# A nanobody against programmed cell death protein 5

The starting design was a nanobody modelled against a largely helical face of programmed cell death protein 5.

Target: MADEELEALRRQRLAELQAKHGDPGDAAQQEAKHREAEMRNSILAQVLDQSARARLSNLALVKPEKTKAVENYLIQMARYGQLSEKVSEQGLIEILKKVSQQTEKTTTVKFNRRKVMDSDEDDDY

Starting nanobody: QVQLVESGGGLVQAGGTLKLSCAASGSISSILIMAWYRQAPGKQRELVASIFDRDRTKYADSVKGRFTISKDNAENTLYLRMNSLKPEDTAVYYCKAISLRGSDIYDYWGQGTQVTVSS

The predicted pose of the binder on its target:
């Protein structure tokens, strides 16, 4: 805990010094990451109605990987012009089903390869 | 990993028709989107047409009504039928696939096929 906090302070101070003393590559890279995150959040706010956003926020608390998959699915829908209206809570439930099927297929393939090689399969798999 | 192989390009006179094919292989069950892009000399690569989730299509305004995107799911092959071709359609045409694997997005591109429309 103290070790982790100390490292965070050192990283913050280094980033400030680099931005101040002319390392434009690191500052530009960090700015690009921040701008991309803002763009992602803006897209998600535009494509989900309020109840859908609330549901997705609650899902993020318990299943962050599935939430990331759904967010990426939604961003691709938006980028390819596939959304004419905001996604309702019911629409989000349908997307969750599609993403869960896709995730299960990917997990099954990865699990089977890892099981043959070096994976542990004692739980839901 | 997804591999994409385009074919069907060539030289055609204005007003003619071509059909491009893109055969997909590998981890194809994770593909969410397939699309055709094109790049004319000195220009940026642009989206021509796309299929989202196997059945929802979209077209660039410049090709709407002339081009048709379709996919044969049994053969895992994406098509672009190009009618009423114009010299402005001259470009290298690229197939693109976008996969959702786990929680991550992966982009795959073919090598491209040249389409040349003569006056």

Numbering runs sequentially along each chain, without an antibody scheme. The nanobody's CDR3 lay along target residues Glu65 to Tyr80, CDR1 reached Tyr73, Tyr80 and Gln102, and CDR2 met Met77, Gln82 and Lys98. Framework residues also touched target Tyr80. All structures and outcomes here were computed, and none was measured in a laboratory.

Each mutant was compared with the working design, the best one so far. All changes were in the nanobody.

## S50N, T57N and I105Y

This mutant was predicted to bind worse. In CDR2, Asn50 and Asn57 kept much the same contacts. In CDR3, Tyr105 gained a hydrogen bond to the target's Tyr73 backbone, but nearby Asp104 lost its salt bridge to target Lys68. The larger ring may have displaced the loop.

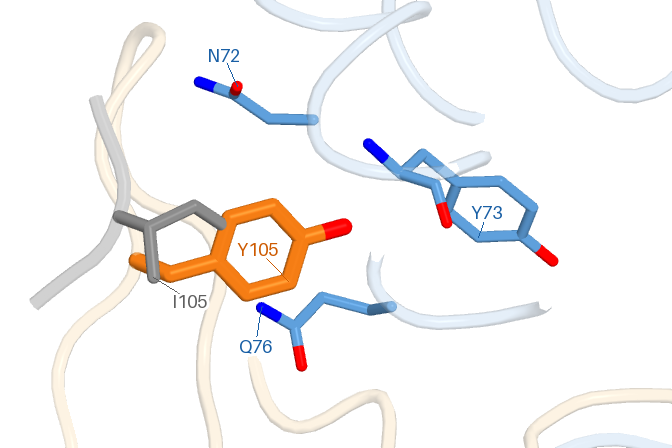
I105Y beside target Asn72, Tyr73 and Gln76, with the old side chain gray, the new one orange and target residues blue. Each close-up shows one of several predicted models, with close polar atoms joined by dashes; the text follows the consensus of the predictions, so the two can differ.

## I98Y

I98Y was expected to give a much weaker binder, and no reliable pose emerged. CDR3's Ile98 had packed against target Gln76 and Tyr80, where there was probably too little room for an aromatic ring.

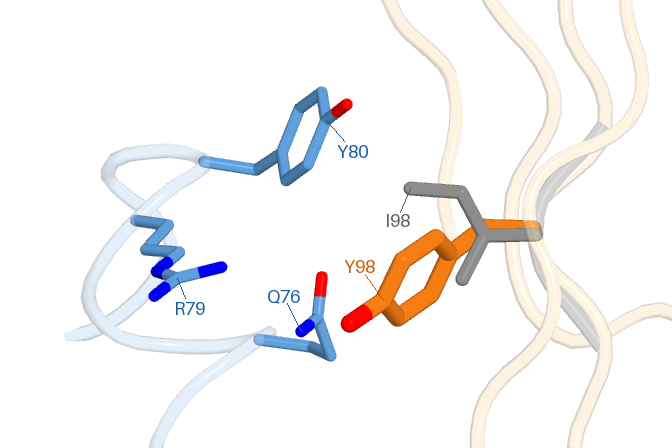
I98Y overlaid on the earlier pose, with target Gln76, Arg79 and Tyr80.

## S103D

With S103D, predicted binding was worse. CDR3's Ser103 had hydrogen-bonded to target Glu65 and packed against Lys68 and Ala69. Aspartate lost the Glu65 and Ala69 contacts, plausibly because it lacks a donor hydroxyl and repels glutamate.

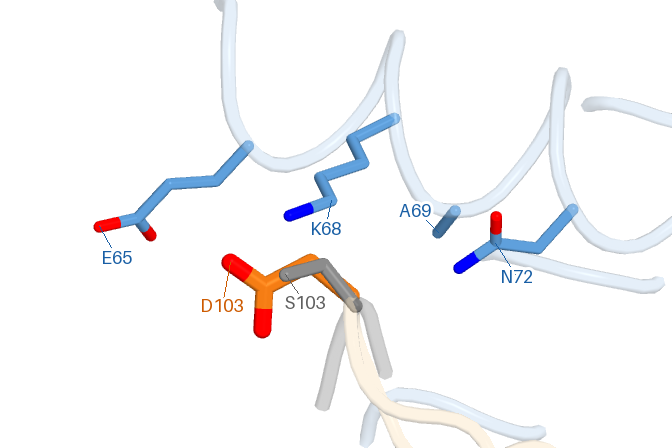
S103D with target Glu65, Lys68, Ala69 and Asn72.

## F52D, G102D and I105D

Together, these were predicted to bind far worse, leaving the placement uncertain. The nanobody's Phe52 had covered target Tyr73, Gln76, Met77 and Gln82, and its Ile105 had rested on Asn72 and Gln76, while its Gly102 made little contact. Burying charges against these neutral patches was probably costly.

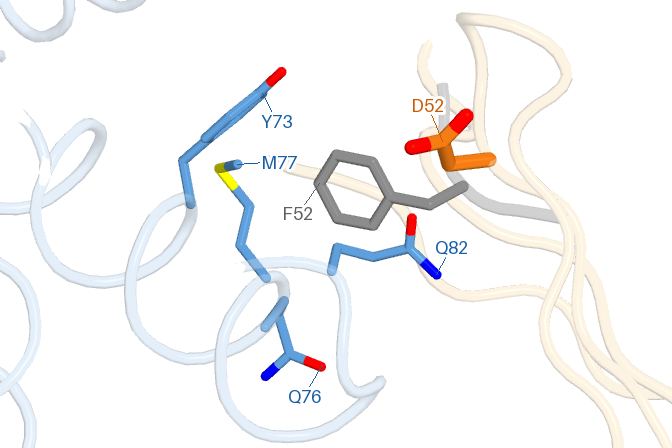
F52D overlaid on the earlier pose, with target Tyr73, Gln76, Met77 and Gln82.

## S29R, I33D and L100Y

A much weaker binder was expected from this combination, which had no dependable pose. CDR1's Ser29 had bonded to target Gln102 through its backbone, and CDR3's Leu100 had packed on target Ala69, Tyr73 and Val99. I33D was a plausible culprit, putting charge where isoleucine had met target Gln76 and Tyr80, but it was not tested alone.

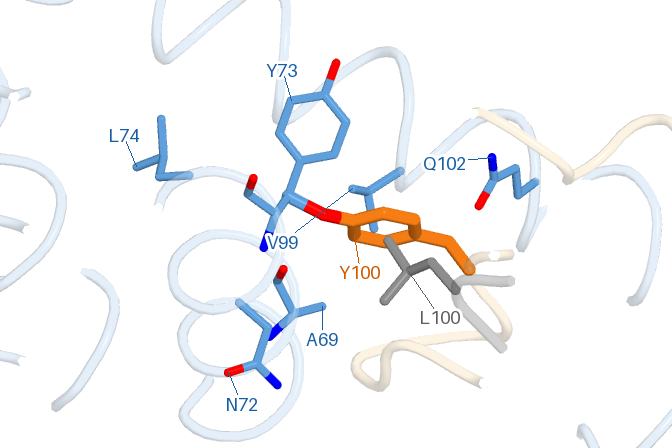
L100Y with target Ala69, Tyr73, Val99 and Gln102.

## L100S and S103I

This pair was predicted to bind far worse, and the model could not place it reliably. One change shrank a hydrophobic side chain facing target Ala69, Tyr73 and Val99, and the other removed the hydroxyl that bonded to Glu65. Either could have loosened CDR3.

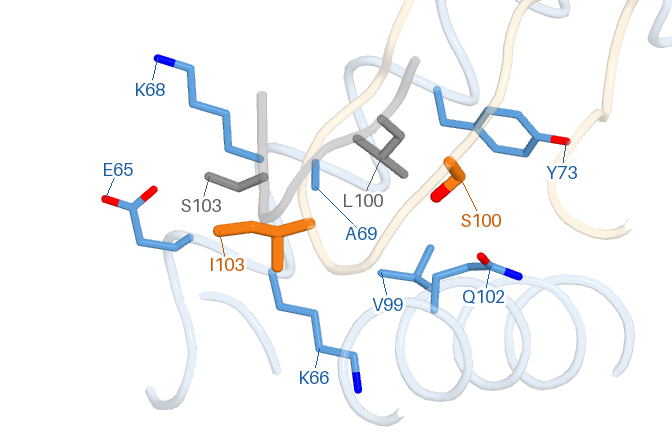
L100S and S103I with target Glu65, Lys68, Ala69, Tyr73 and Val99.

## R56G and K58I

These CDR2 changes made the expected binding far weaker and the pose uncertain. The nanobody's Arg56 had sat near the like-charged target Lys98, and its Lys58 against target Gly81. Removing a repulsion would normally help, so the contacts did not explain this result.

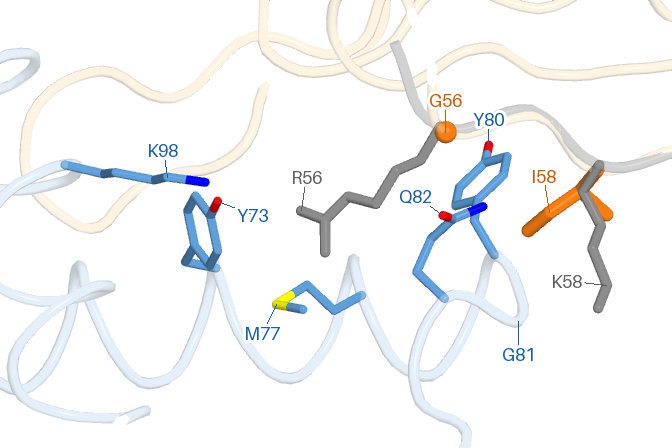
R56G and K58I overlaid on the earlier pose, with target Tyr80, Gly81, Gln82 and Lys98.

## S103H

The histidine mutant was predicted to bind worse. It kept the backbone bond to target Asn72, but only packed against Glu65 and lost contact with Ala69. As with aspartate, this suggested that serine's small size and hydroxyl suited the site.

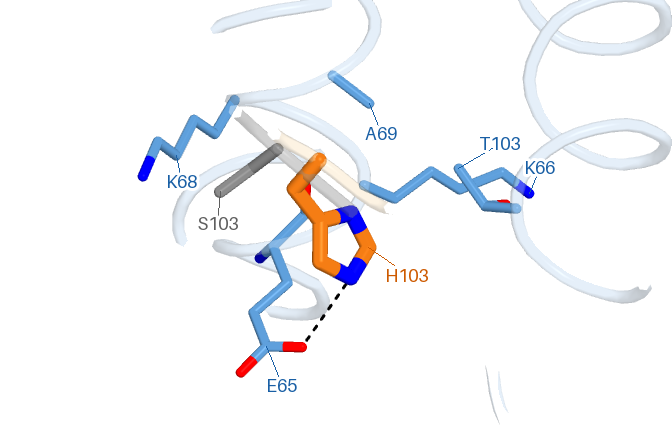
S103H with target Glu65, Lys68 and Ala69.

## K58S

K58S was predicted to bind about as well as the starting design, which stayed the working design. Serine gave up the packing on target Gly81 and only grazed Tyr80 and Gln82, so that packing seemed dispensable.

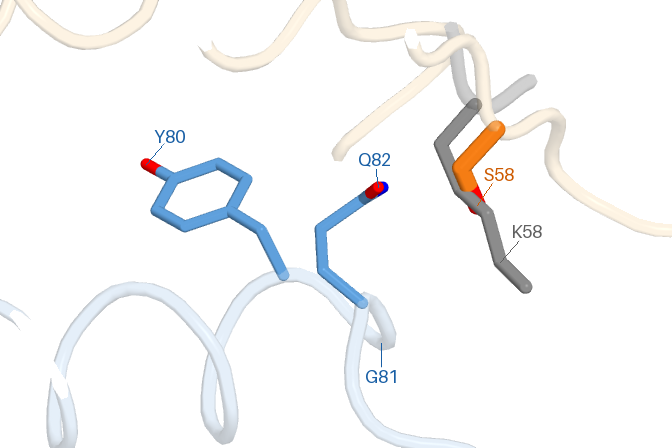
K58S with target Tyr80, Gly81 and Gln82.

## G102S

G102S was expected to make a stronger binder and became the working design. Glycine had brushed target Ala69 and Thr103, and serine merely brushed Glu65. The contacts offered no explanation, although serine may have restricted CDR3's flexibility.

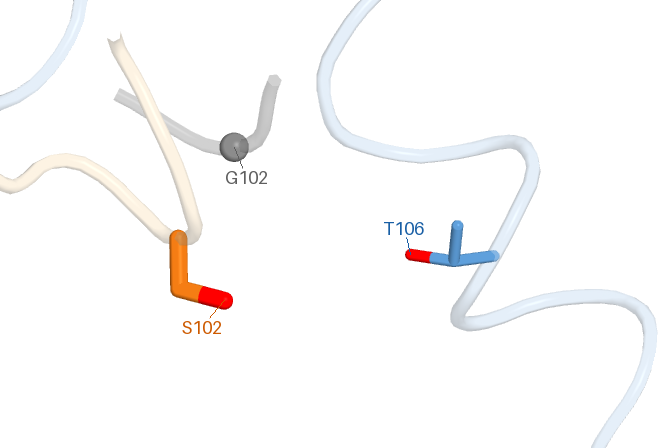
G102S with target Thr106.

## F52N, R54N and I105T

This mutant was predicted to bind better and was carried forward. The pose shifted. The nanobody's Asn52 gave up phenylalanine's packing on target Tyr73 and Gln76 but hydrogen-bonded to Gln82, as Ser50 now did too. Its Asn54 bonded to target Lys98, where arginine had made no steady contact, and its Thr105 added a bond to target Gln76. Neutral polar groups seemed to suit these partners, though no change could be credited alone.

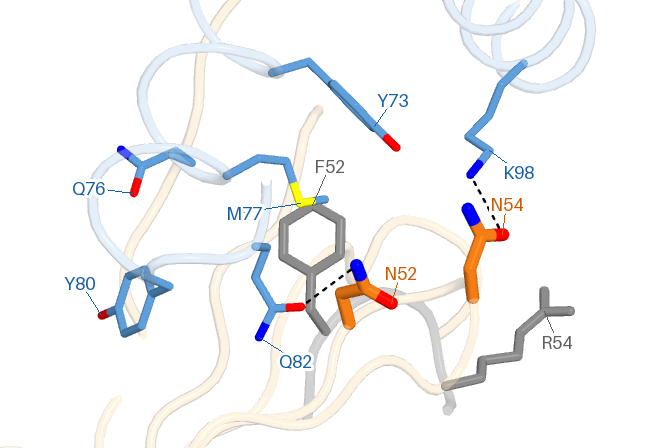
F52N and R54N with target Tyr73, Met77, Gln82 and Lys98.

## T57L and I98S

The prediction for this pair was worse binding. Position 57 remained peripheral. The nanobody's Ser98 traded packing on target Gln76 and Tyr80 for a hydrogen bond to Gln76, while its Thr105 lost its own bond there. Taken with I98Y, this suggested a need for medium-sized hydrophobic bulk.

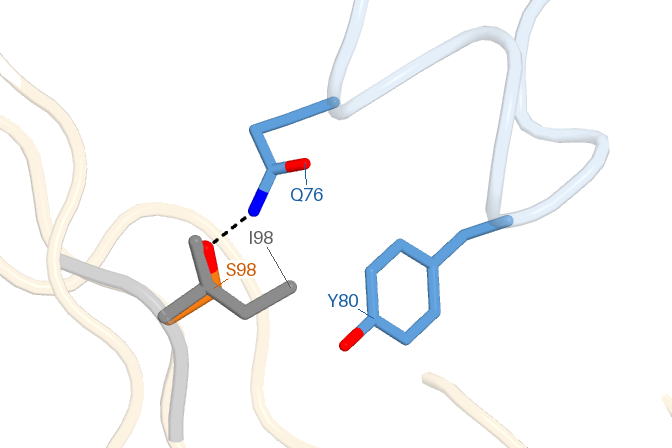
I98S with target Gln76 and Tyr80.

## D53N, S99D and T105I

Predicted binding was essentially unchanged, and the mutant was not kept. The nanobody's Asn53 lost the salt bridge to target Lys98, and its Ile105 lost the bond to target Gln76. Position 99 still made no steady contact. Neither lost interaction appeared essential in this combination.

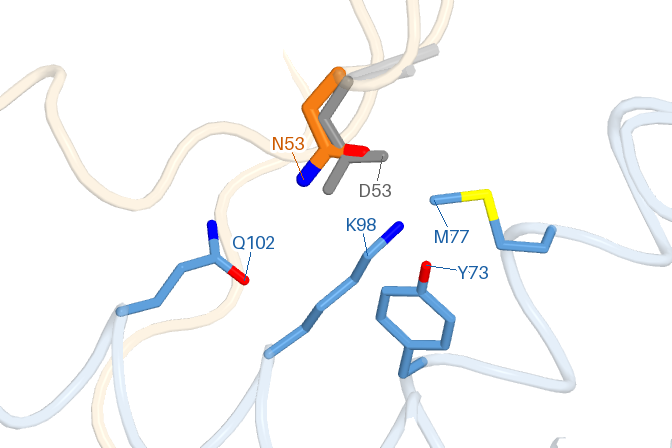
D53N with target Tyr73, Met77, Lys98 and Gln102.

## S50G, N54R and S103G

This set was expected to be a far weaker binder, with no trustworthy pose. It removed side chains that had hydrogen-bonded to target Gln82, Lys98 and Glu65, respectively. The added glycines may also have made the loops more flexible.

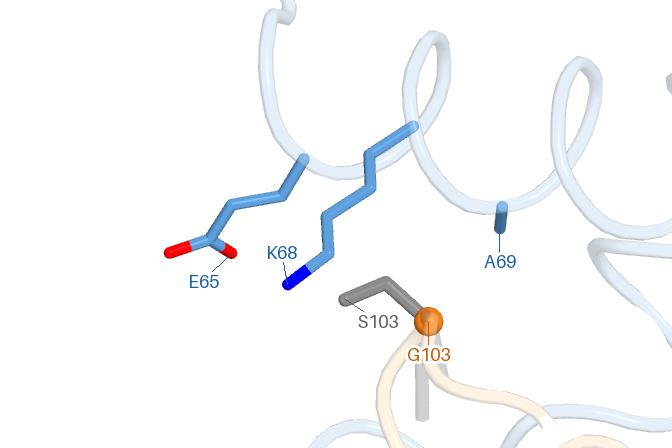
S103G with target Glu65, Lys68 and Ala69.

## I33V, S50M and D53E

These changes were predicted to bind far worse, and the placement became uncertain. Valine shortened a side chain packed against target Gln76, Met77 and Tyr80. Methionine replaced a hydroxyl bonded to Gln82, and glutamate lengthened the partner of Lys98. Altered sizes may have spoiled a close fit.

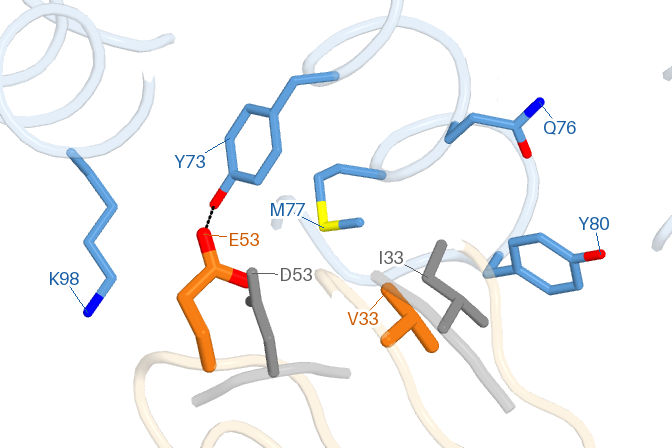
I33V and D53E with target Gln76, Met77, Tyr80 and Lys98.

## L32I and S102G

A stronger binder was expected, and this mutant became the working design. CDR1's Ile32 packed on target Met77 as well as Tyr73, and CDR3's Leu100 regained contact with Tyr73. The restored Gly102 only grazed the target. Isoleucine's branching probably fitted this hydrophobic patch well, although it was not tested separately.

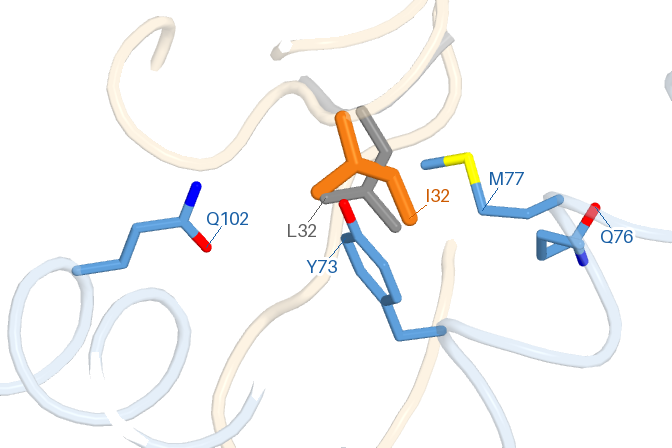
L32I with target Tyr73, Gln76 and Met77.

## I32L, R56S and D104G

This mutant was predicted to bind worse. The nanobody's Leu32 lost target Met77, and its Gly104 could not keep the salt bridge to target Lys68. Its Ser56 bonded to target Gln82, whereas arginine had by now reached Ser84. The nanobody's Asp53 and Leu100 also lost packing on target Tyr73, so several losses may have added up.

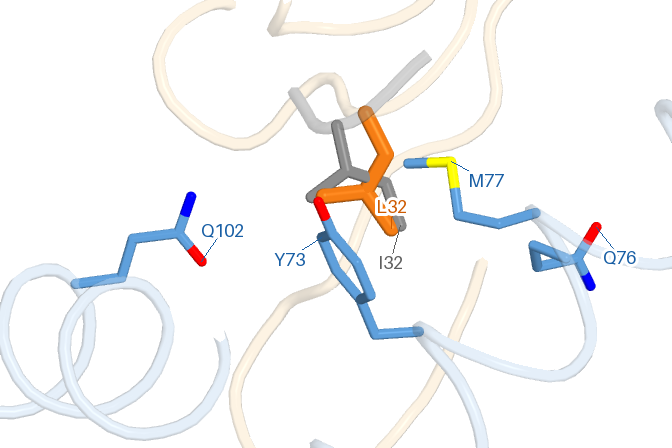
I32L with target Tyr73, Gln76 and Met77.

## S50A and L100Y

This pair was expected to bind about as well as the working design and was not adopted. The nanobody's Ala50 exchanged the bond to target Gln82 for packing on Tyr80. Its Tyr100 left target Tyr73 but bonded to the Ala69 backbone and packed on Val99, Gln102 and Thr103. A ring could therefore fit here, at least in this setting.

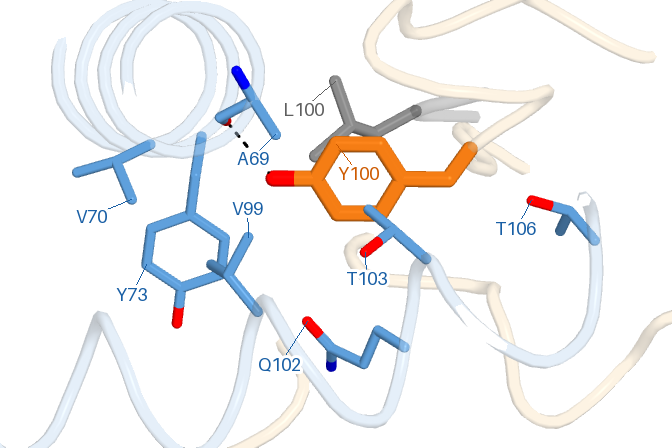
L100Y with target Ala69, Tyr73, Val99, Gln102 and Thr103.

## The resulting design

The best design overall carried L32I, F52N, R54N and I105T. It was predicted to bind far better than the starting nanobody, with a confidently modelled interface.

Final nanobody: QVQLVESGGGLVQAGGTLKLSCAASGSISSIIIMAWYRQAPGKQRELVASINDNDRTKYADSVKGRFTISKDNAENTLYLRMNSLKPEDTAVYYCKAISLRGSDTYDYWGQGTQVTVSS

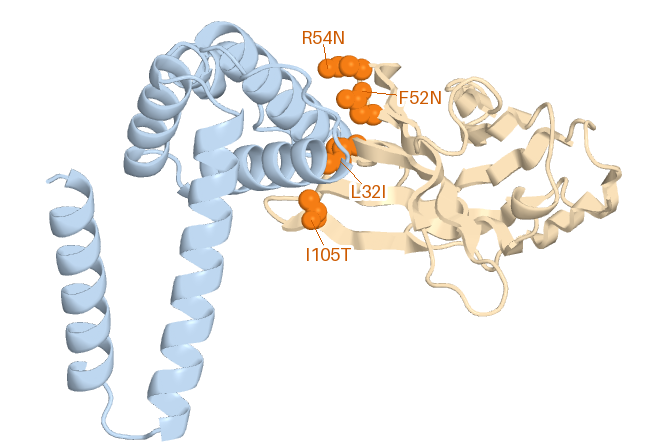
The whole final complex, with the target pale blue, the nanobody pale orange and side chains that differ from the start as orange spheres.

## What the target wants from a binder

The predictions favored hydrophobic packing over target Tyr73, Gln76, Met77 and Tyr80, supplied by the nanobody's Ile32, Ile33, Ile98 and Leu100. Position 98 did best with isoleucine, while position 100 could accommodate tyrosine. Framework Tyr37 and Leu47, with CDR3's Lys96, surrounded target Tyr80.

Around this core, the predictions favored compact polar side chains: the nanobody's Ser50 and Asn52 for target Gln82, its Asn54 for Lys98, its Thr105 for Gln76, and especially its Ser103 for Glu65. Its Asp53 and Asp104 complemented target Lys98 and Lys68, although the Asp53 charge appeared replaceable.

The predictions argued against a ring at nanobody position 98 and against replacing Ser103. Less directly, they disfavored acidic side chains at positions 33, 52 and 105 and new glycines at contact positions, which were tried only alongside other changes.